Fitting a nanobody to a multidrug ABC transporter ATPase

How does a binder hold a surface where oily side chains lie among acidic ones? Covering the oily groups is generally favorable, but taking water away from a charge is costly unless a partner replaces it. This site poses that problem, on a multidrug ABC transporter ATPase from Pseudomonadota, possibly a single domain of it.

Target sequence: MRRMVQFIALLALAIAPLAHADDAQPCDDGTIAAVARWAGIKGKLVSWDEQGGLIAAAACKAMPNAPGTMIAAIAFDTNHEGPGGDSGSKVQVIALVEAGKVVAADRSVIEEDALTAVGSYRIDTAPYQLSPNVRAFGVVFTSSARGASCPDANAENELTLWIRDGDRLRAVMGTNLDGWTRVEGTACSAGTGDARSESAHMTIAVEKTSSHGLADLSITAHITQTQRKNNEYSDTGKRTARTVLKYDGKSYGIDMFRNFWYPDSAR

Starting nanobody sequence: EVQLVESGGGLVQPGRSLTLSCAASGFSFDDYRMGWYRQAPGKQRELVAAIFGIFIYYADSVKGRFTISRDNAKNSIYLQMNSLRPEDTALYYCAARNLLTFRRYWGQGTQVTVSS

Predicted complex (target, then binder):
């Protein structure tokens, strides 16, 4: 009877998150204006797709259990370059906004190139409770860059965990959430050669153990093994790999191209 | 303090080779994406090659002619440039990018001039 009640409650939760607001993370005009004002950004606060628009990417989401606090991740195109360039820069602001004012933030510059360009943000409000008094929130950055012409590996969807430190936000952990690596064969597939690859999707868990006052984190890579034979791709197996990150008093470490899950032959 | 020091630039004839070197100090080499950029007169700076772990990138204009490599023991990266063309004439920069902050650290640059 307890399992049936828990199962029904879990099914109801699974159905309930179909709301479009959870999938889309729009920022209202007031939040964008507050963040721009804080960052010293002047100009047309509309999408950069519009002539003279400064907003290259934006995502907003209410902090759980604090609906008056809005998490914002915004990239401003303050140094727009002409067509055909692989270079440029954008201003990134990660902010907490309350009552139309930025109460804590981080401002940085994203220098763009063939490997990194602003694409989109997604705010991750999973319960990253690092201590009774410290809850982190996540920001996932997805690049729109063209990338490598013939890669043997890839990593994407960069998660950063942020905590508040007074009027500033501090990044304490970073990881790619997705990746793949060639295990055997060639990255360039112009020929008919056989190949083996592995791809990973990563999940983050808060552990019961602690280091320097904050909970340990684990990353679990959920790996799919794939082969190409006779120009046909098939999944050939699954595995997992796990690593534990420990807070050292400053951070858990930042690595947006993690290889702990790679098979030995790809290392 | 983070420092990047390039060397190996010079004047060469078309079809010849050069090796650029970049020695890094003040940070752990493994925690950064390392790369070579170039800026030709009147053009925007472009990423030429990058290395991080087993990941290697080359711009299409140099693929097959240039090779990036890394020596972790010497905290150095290299750019082997073969079959040089006049279009490769540029100021070449070594760069290290912090993955957390997106901050990029630059060397002073080394000039490569390809002319007959």
């Amino acid at each position: 009877m307890r399992r049936m009640v828990q199962f029904i409650a879990l099914l109801a939760l699974a159905i309930a998150p179909l709301a479009h607001a959870d999938d889309a993370q729009p920022c209202d005009d007031g939040t964008i204006a507050a963040v721009a004002r804080w960052a010293g950004i002047k100009g047309k606060l509309v999408s950069w797709d519009e002539q003279g628009g400064l907003i290259a990417a934006a995502a907003c989401k209410a902090m759980p259990n604090a609906p008056g606090t809005m998490i914002a991740a915004i990239a401003f195109d303050t140094n727009h370059e002409g067509p055909g360039g692989d270079s440029g820069s954008k201003v990134q602001v990660i902010a907490l906004v309350e009552a139309g004012k930025v109460v804590a933030a981080d401002r940085s510059v994203i220098e763009e190139d063939a490997l990194t360009a602003v694409g989109s943000y997604r705010i991750d409000t999973a319960p990253y409770q690092l201590s009774p008094n410290v809850r982190a929130f996540g920001v996932v950055f997805t690049s729109s860059a063209r990338g490598a012409s013939c890669p043997d590996a890839n990593a994407e969807n960069e998660l950063t965990l942020w905590i508040r430190d007074g009027d500033r936000l501090r990044a304490v952990m970073g990881t790619n959430l997705d990746g793949w690596t060639r295990v055997e064969g060639t990255a360039c597939s112009a020929g008919t050669g056989d190949a083996r690859s592995e791809s990973a999707h990563m999940t983050i868990a808060v552990e019961k153990t602690s280091s320097h006052g904050l909970a340990d984190l684990s990353i679990t890579a959920h790996i799919t093994q794939t082969q190409r034979k006779n120009n046909e791709y098939s999944d050939t197996g699954k595995r997992t790999a796990r690593t534990v990150l420990k807070y050292d008093g400053k951070s858990y470490g930042i690595d947006m191209f993690r290889n702990f899950w790679y098979p030995d032959s790809a290392r | 303090e983070v420092q990047l020091v390039e060397s190996g630039g010079g004047l060469v004839q078309p079809g010849r080779s050069l090796t650029l070197s970049c020695a890094a100090s003040g940070f752990s080499f493994d925690d950064y994406r390392m790369g070579w950029y170039r800026q030709a007169p009147g053009k925007q700076r472009e990423l030429v090659a990058a290395i991080f772990g087993i990941f290697i990138y080359y711009a299409d204009s140099v693929k097959g002619r240039f090779t990036i490599s890394r020596d972790n023991a010497k905290n150095s990266i290299y750019l082997q440039m073969n079959s040089l063309r006049p279009e490769d004439t540029a100021l070449y920069y070594c760069a290290a990018r912090n993955l957390l902050t997106f901050r990029r650290y630059w060397g002073q640059g080394t000039q490569v001039t390809v002319s007959s």

Nobody has measured binding here: every structure and outcome is a computer prediction. Each candidate adds swaps to the best nanobody so far, the incumbent, and is compared with it.

What happens with F52→Y in CDR2 and L99→G, L100→M and R103→E in CDR3? The old residues have no reliable contacts, since the starting nanobody cannot be placed with confidence. Predicted affinity increases greatly, and all four swaps pass into the new incumbent. Y52 rests on target L115 and F257, and M100 on target A171 and I254. G99 grazes target E158, I254 and M256, while E103 brushes target V109. Glycine may let the loop bend so that methionine reaches a nonpolar patch, but no single swap can claim the gain.

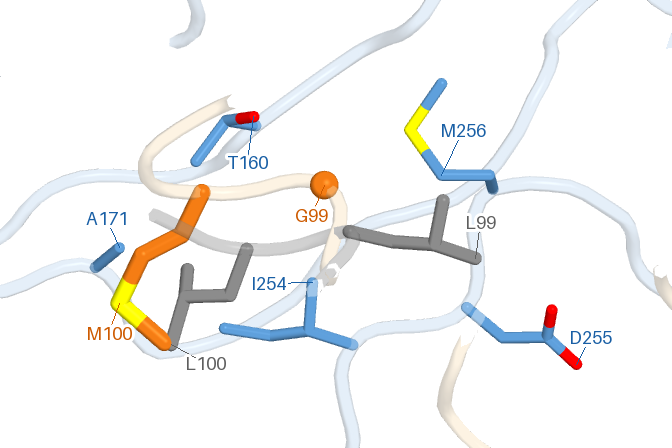
L100→M and L99→G near target A171, I254 and M256, with old side chains gray, new ones orange and target residues blue. Dashes in these pictures mark polar contacts in a single prediction; the text follows the consensus of the predictions, so the two can differ.

How about G99→H with F102→L? G99 only skims the target, whereas F102 lies against target Q92, I110, T116 and F141. This candidate is far inferior by the score. H99 just reaches target I254, and L102 just reaches target V109. Binder I54 also loses target A266, and binder F55 loses target A153 and N154. Leucine probably cannot replace the broad ring, and histidine may restrict the loop.

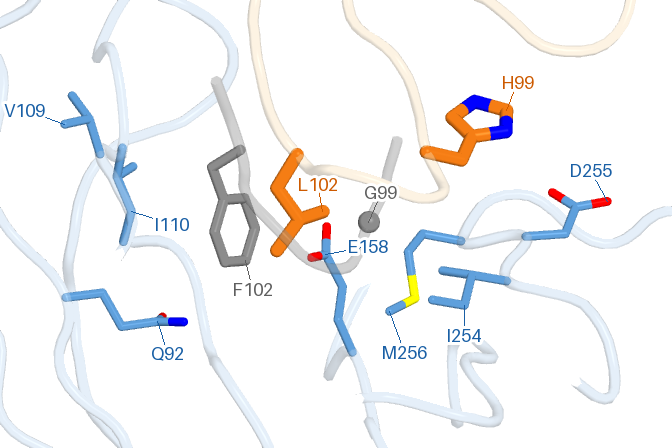
F102→L and G99→H, with target Q92, V109, I110, E158 and I254.

Where do Y57→K and G99→T lead? Y57, in CDR2, covers target A114, L115, G147 and A148, while G99 has only its glancing contacts. Predicted affinity decreases sharply, and the nanobody no longer has a trustworthy placement. There are thus no new contacts to read, although a charged lysine seems a poor match for that uncharged patch.

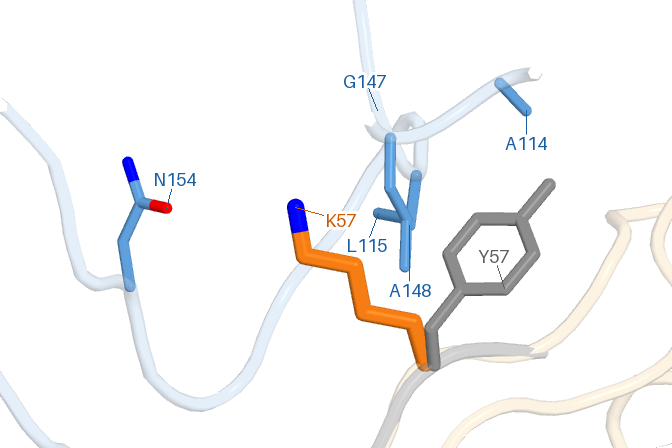
Y57→K laid onto the incumbent's pose, beside target A114, L115, G147 and A148.

What of R33→T and F55→S? R33, in CDR1, forms a salt bridge with target D113, leans on L115 and hydrogen-bonds to T116. F55, in CDR2, sits on target A153, N154, A155 and F257. By the score, the incumbent is far superior. T33 finds no lasting partner, S55 merely grazes target A153, and binder F102 loses target Q92. Both replacements are probably too short to span the gap.

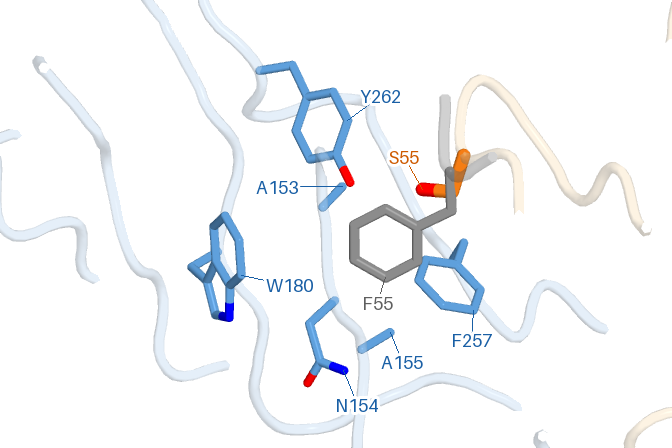
F55→S among target A153, N154, A155 and F257.

How do F55→W and M100→Q fare? F55 occupies the patch around target A153, and M100 touches target A171 and I254. The result is a large decrease in predicted affinity. W55 contacts target L115, A153 and F257 and hydrogen-bonds to the A153 backbone, but leaves N154 and A155. Q100 keeps only target I254, and binder I54 loses target A266. The added bond apparently fails to repay the altered ring fit, a polar amide on an oily patch, or both.

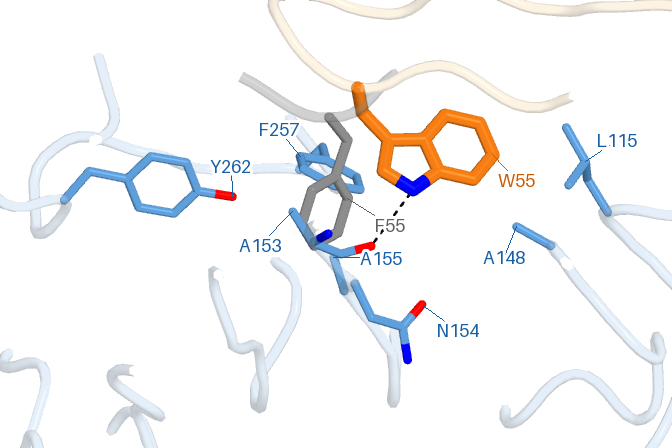
F55→W with target L115, A153, N154, A155 and F257.

What follows from I54→V and N98→E? I54, in CDR2, lies against target Y262, A266 and R267, while N98, in CDR3, has no persistent contact. The candidate is superior by the score and becomes the incumbent, with both swaps kept. V54 touches only target Y262, E98 brushes target I254, and binder F102 loses target Q92. These contacts do not explain the gain.

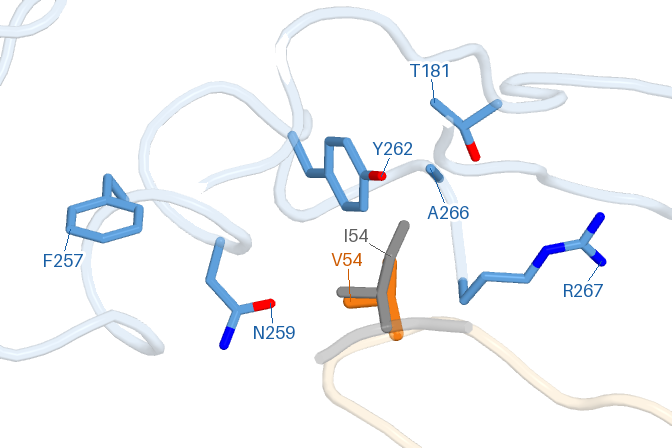
I54→V near target Y262, A266 and R267.

And if the swaps are M100→T and E103→W? In the new incumbent, M100 stretches across target A171, V172, M173 and I254, and E103 rests on target V109, hydrogen-bonding to its backbone. Predicted affinity decreases greatly. The nanobody shifts, and W103 has no stable partner. T100 hydrogen-bonds to target E158 and moves onto I110, T116 and F141, while binder F102 loses target I110. Binder R97 trades its salt bridge from target E158 to D113. Removing two footholds may have let CDR3 slide.

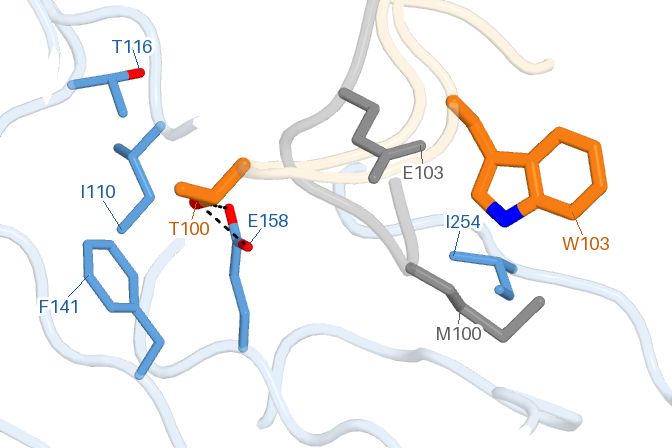
M100→T and E103→W, with the old binder laid onto the new pose near target I110, T116, F141, E158 and I254.

What do G99→S and F102→R bring? G99 skims target E158 and I254. F102 contacts target I110, T116, F141 and E158, and its backbone hydrogen-bonds to that of target E111. The candidate is inferior by the score. R102 keeps the backbone bond and target I110 and F141, adding a salt bridge to E158 and a hydrogen bond to Q92. S99 settles on target I254. However, binder Y52 loses target L115, and binder F55 loses target A153 and N154. Both find other partners, but these disturbances may outweigh the new bonds.

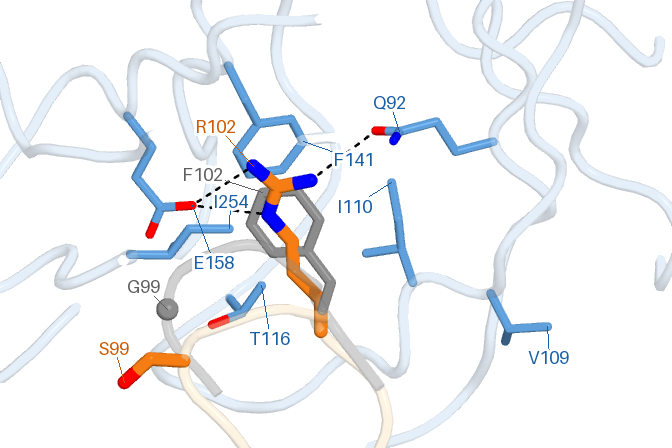
F102→R and G99→S, with target Q92, I110, F141, E158 and I254.

What comes of combining D30→Y, Y52→F, F55→L and R97→E? D30, in CDR1, grazes target D255, and Y52 rests on target L115. F55 covers target A153, N154, A155 and Y262, and R97, in CDR3, pairs with target E158. Predicted affinity decreases steeply. In a shifted pose, Y30 still grazes target D255, F52 touches target L115 and F257, and L55 touches target A153 and F257. E97 ends up near target D113, acid beside acid. That charge reversal is a plausible cause, though it is not tested alone.

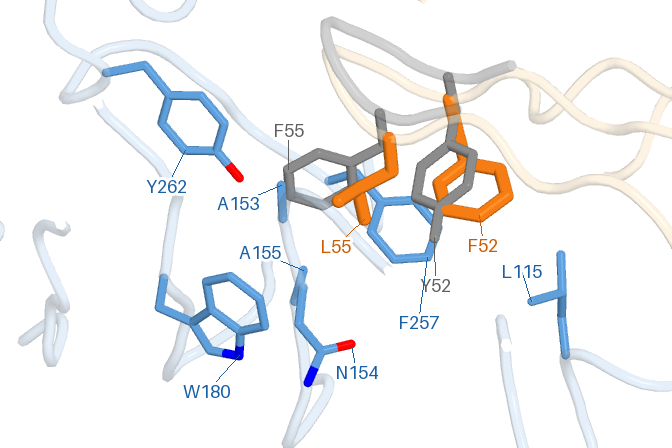
F55→L and Y52→F beside target L115, A153, N154, A155 and F257.

How does the design respond to Y52→E and Y57→N? Both tyrosines touch target L115, and Y57 also covers target A114, G147 and A148. Predicted affinity decreases. E52 meets target F257 and makes a backbone hydrogen bond to N259, N57 retains only target L115, and binder R33 loses its salt bridge to target D113. Smaller polar groups probably cover these loops less well than rings do.

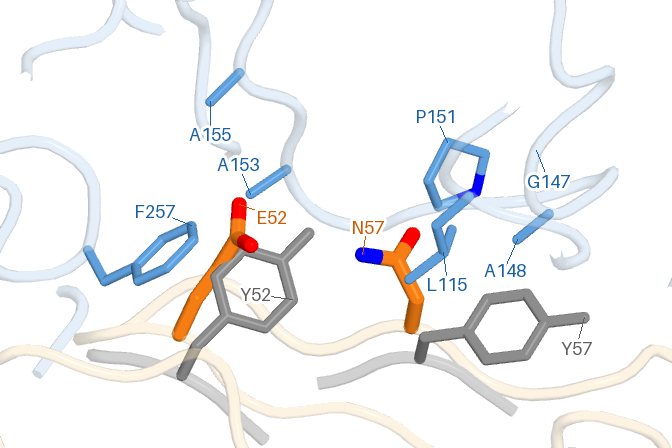
Y57→N and Y52→E near target L115, G147, A148 and F257.

What about Y32→W, G53→A, F102→L and E103→F together? Y32, in CDR1, and G53, in CDR2, lightly touch target D255 and N259 respectively. F102 fills the patch around target I110 and F141, and E103 holds target V109. This combination is inferior by the score. The pose moves, taking L102 to target W162 and I254. W32 and F103 make no dependable contact, and A53 skims target F257 and N259. The new rings seem to add little, while CDR3 gives up its earlier holds.

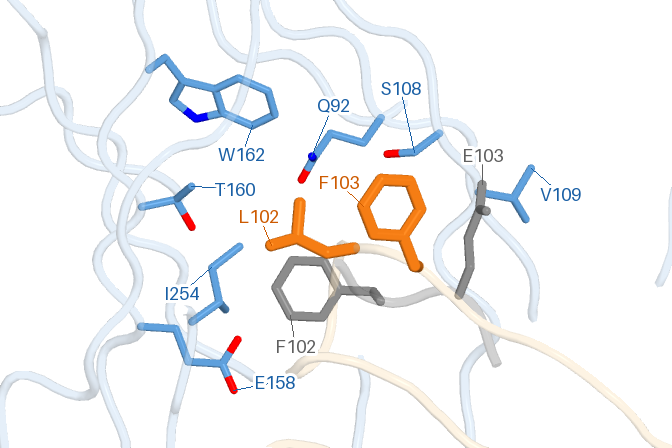
F102→L and E103→F, with target V109, E158, W162 and I254.

Where do F29→E, F55→T, Y57→R and R97→G take the design? F29, in CDR1, has no regular target partner. F55 and Y57 cover the patches around target A153 and L115, and R97 bridges to target E158. Predicted affinity decreases greatly. The placement becomes too uncertain to show contacts, but removing two rings and a salt bridge plausibly leaves too little to hold it.

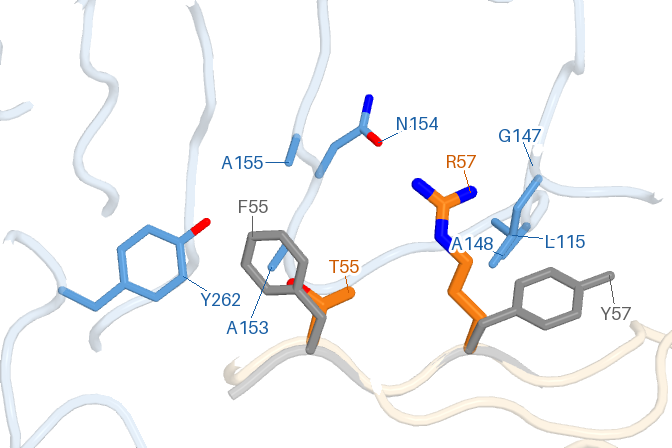
F55→T and Y57→R laid onto the incumbent's pose, near target L115, A148, A153, N154 and Y262.

What is the effect of Y57→A and F102→A? Y57 spans the target loops bearing L115 and A148, and F102 lies on target I110, T116, F141 and E158. By the score, this candidate is far inferior. A57 keeps target L115 and A148, but A102 hardly reaches target V109. The nanobody repositions, and binder R33 leaves target D113, L115 and T116 for E158 and the M256 backbone. The two rings together likely help fix its orientation.

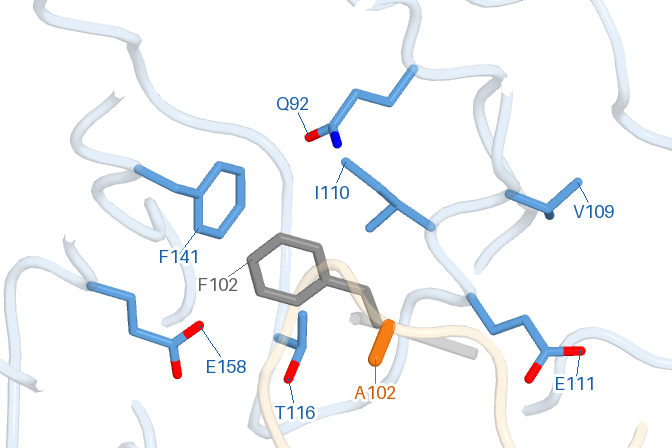
F102→A among target V109, I110, T116, F141 and E158.

And Y57→A paired with F102→W? The old rings start from those same patches, around target L115 and F141 respectively. Predicted affinity decreases by a wide margin. W102 contacts target Q92, S108, I110, T116 and F141 and hydrogen-bonds to Q92. A57 touches only target L115, against which binder R33 and Y52 no longer rest. Tryptophan looks well accommodated while the hold around target L115 seems to loosen, though the two swaps' effects cannot be separated.

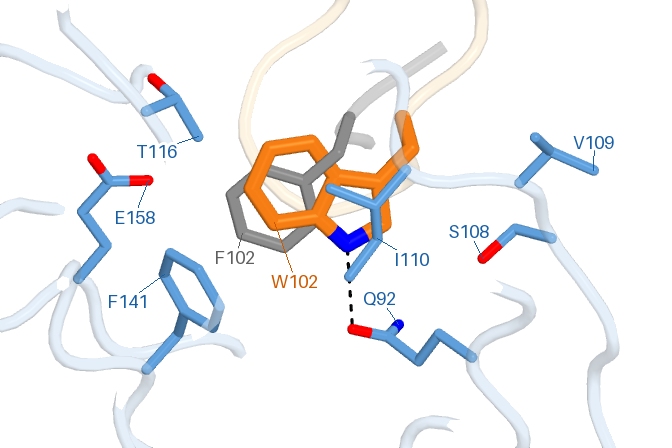
F102→W with target Q92, S108, I110, T116 and F141.

The best design overall carries F52→Y, I54→V, N98→E, L99→G, L100→M and R103→E. It is far superior to the start by the score, and its interface is confidently predicted.

Final nanobody sequence: EVQLVESGGGLVQPGRSLTLSCAASGFSFDDYRMGWYRQAPGKQRELVAAIYGVFIYYADSVKGRFTISRDNAKNSIYLQMNSLRPEDTALYYCAAREGMTFERYWGQGTQVTVSS

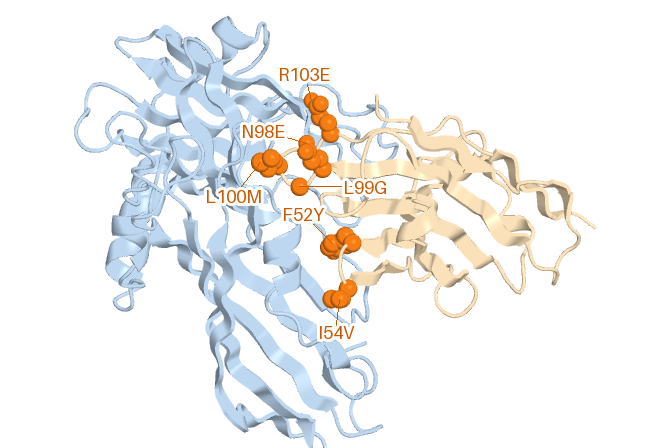
The whole final complex, with the target pale blue, the binder pale orange and side chains that differ from the start as orange spheres.

So what does this target want from a binder? The predictions favor rings on its largely nonpolar patches: binder Y52 and Y57 around target L115, binder F55 on target A153 to A155, and binder F102 on target I110 and F141. They also favor glycine at binder position 99, followed by a long, oily methionine reaching target A171 to M173 and I254. The acids are met by arginines, with binder R33 pairing with target D113, binder R97 with target E158, and binder R104 with target E111 and D113. Binder E103 hydrogen-bonds to the target V109 backbone, and the unvaried framework residues Y37, L47 and W106 add contacts along the target's acidic loop.

The predictions disfavor candidates that shrink or charge those rings, enlarge the glycine, make position 100 polar or remove R33 or R97, and extra hydrogen bonds do not rescue them. Because every swap is tried alongside others, these preferences remain inferences about each position.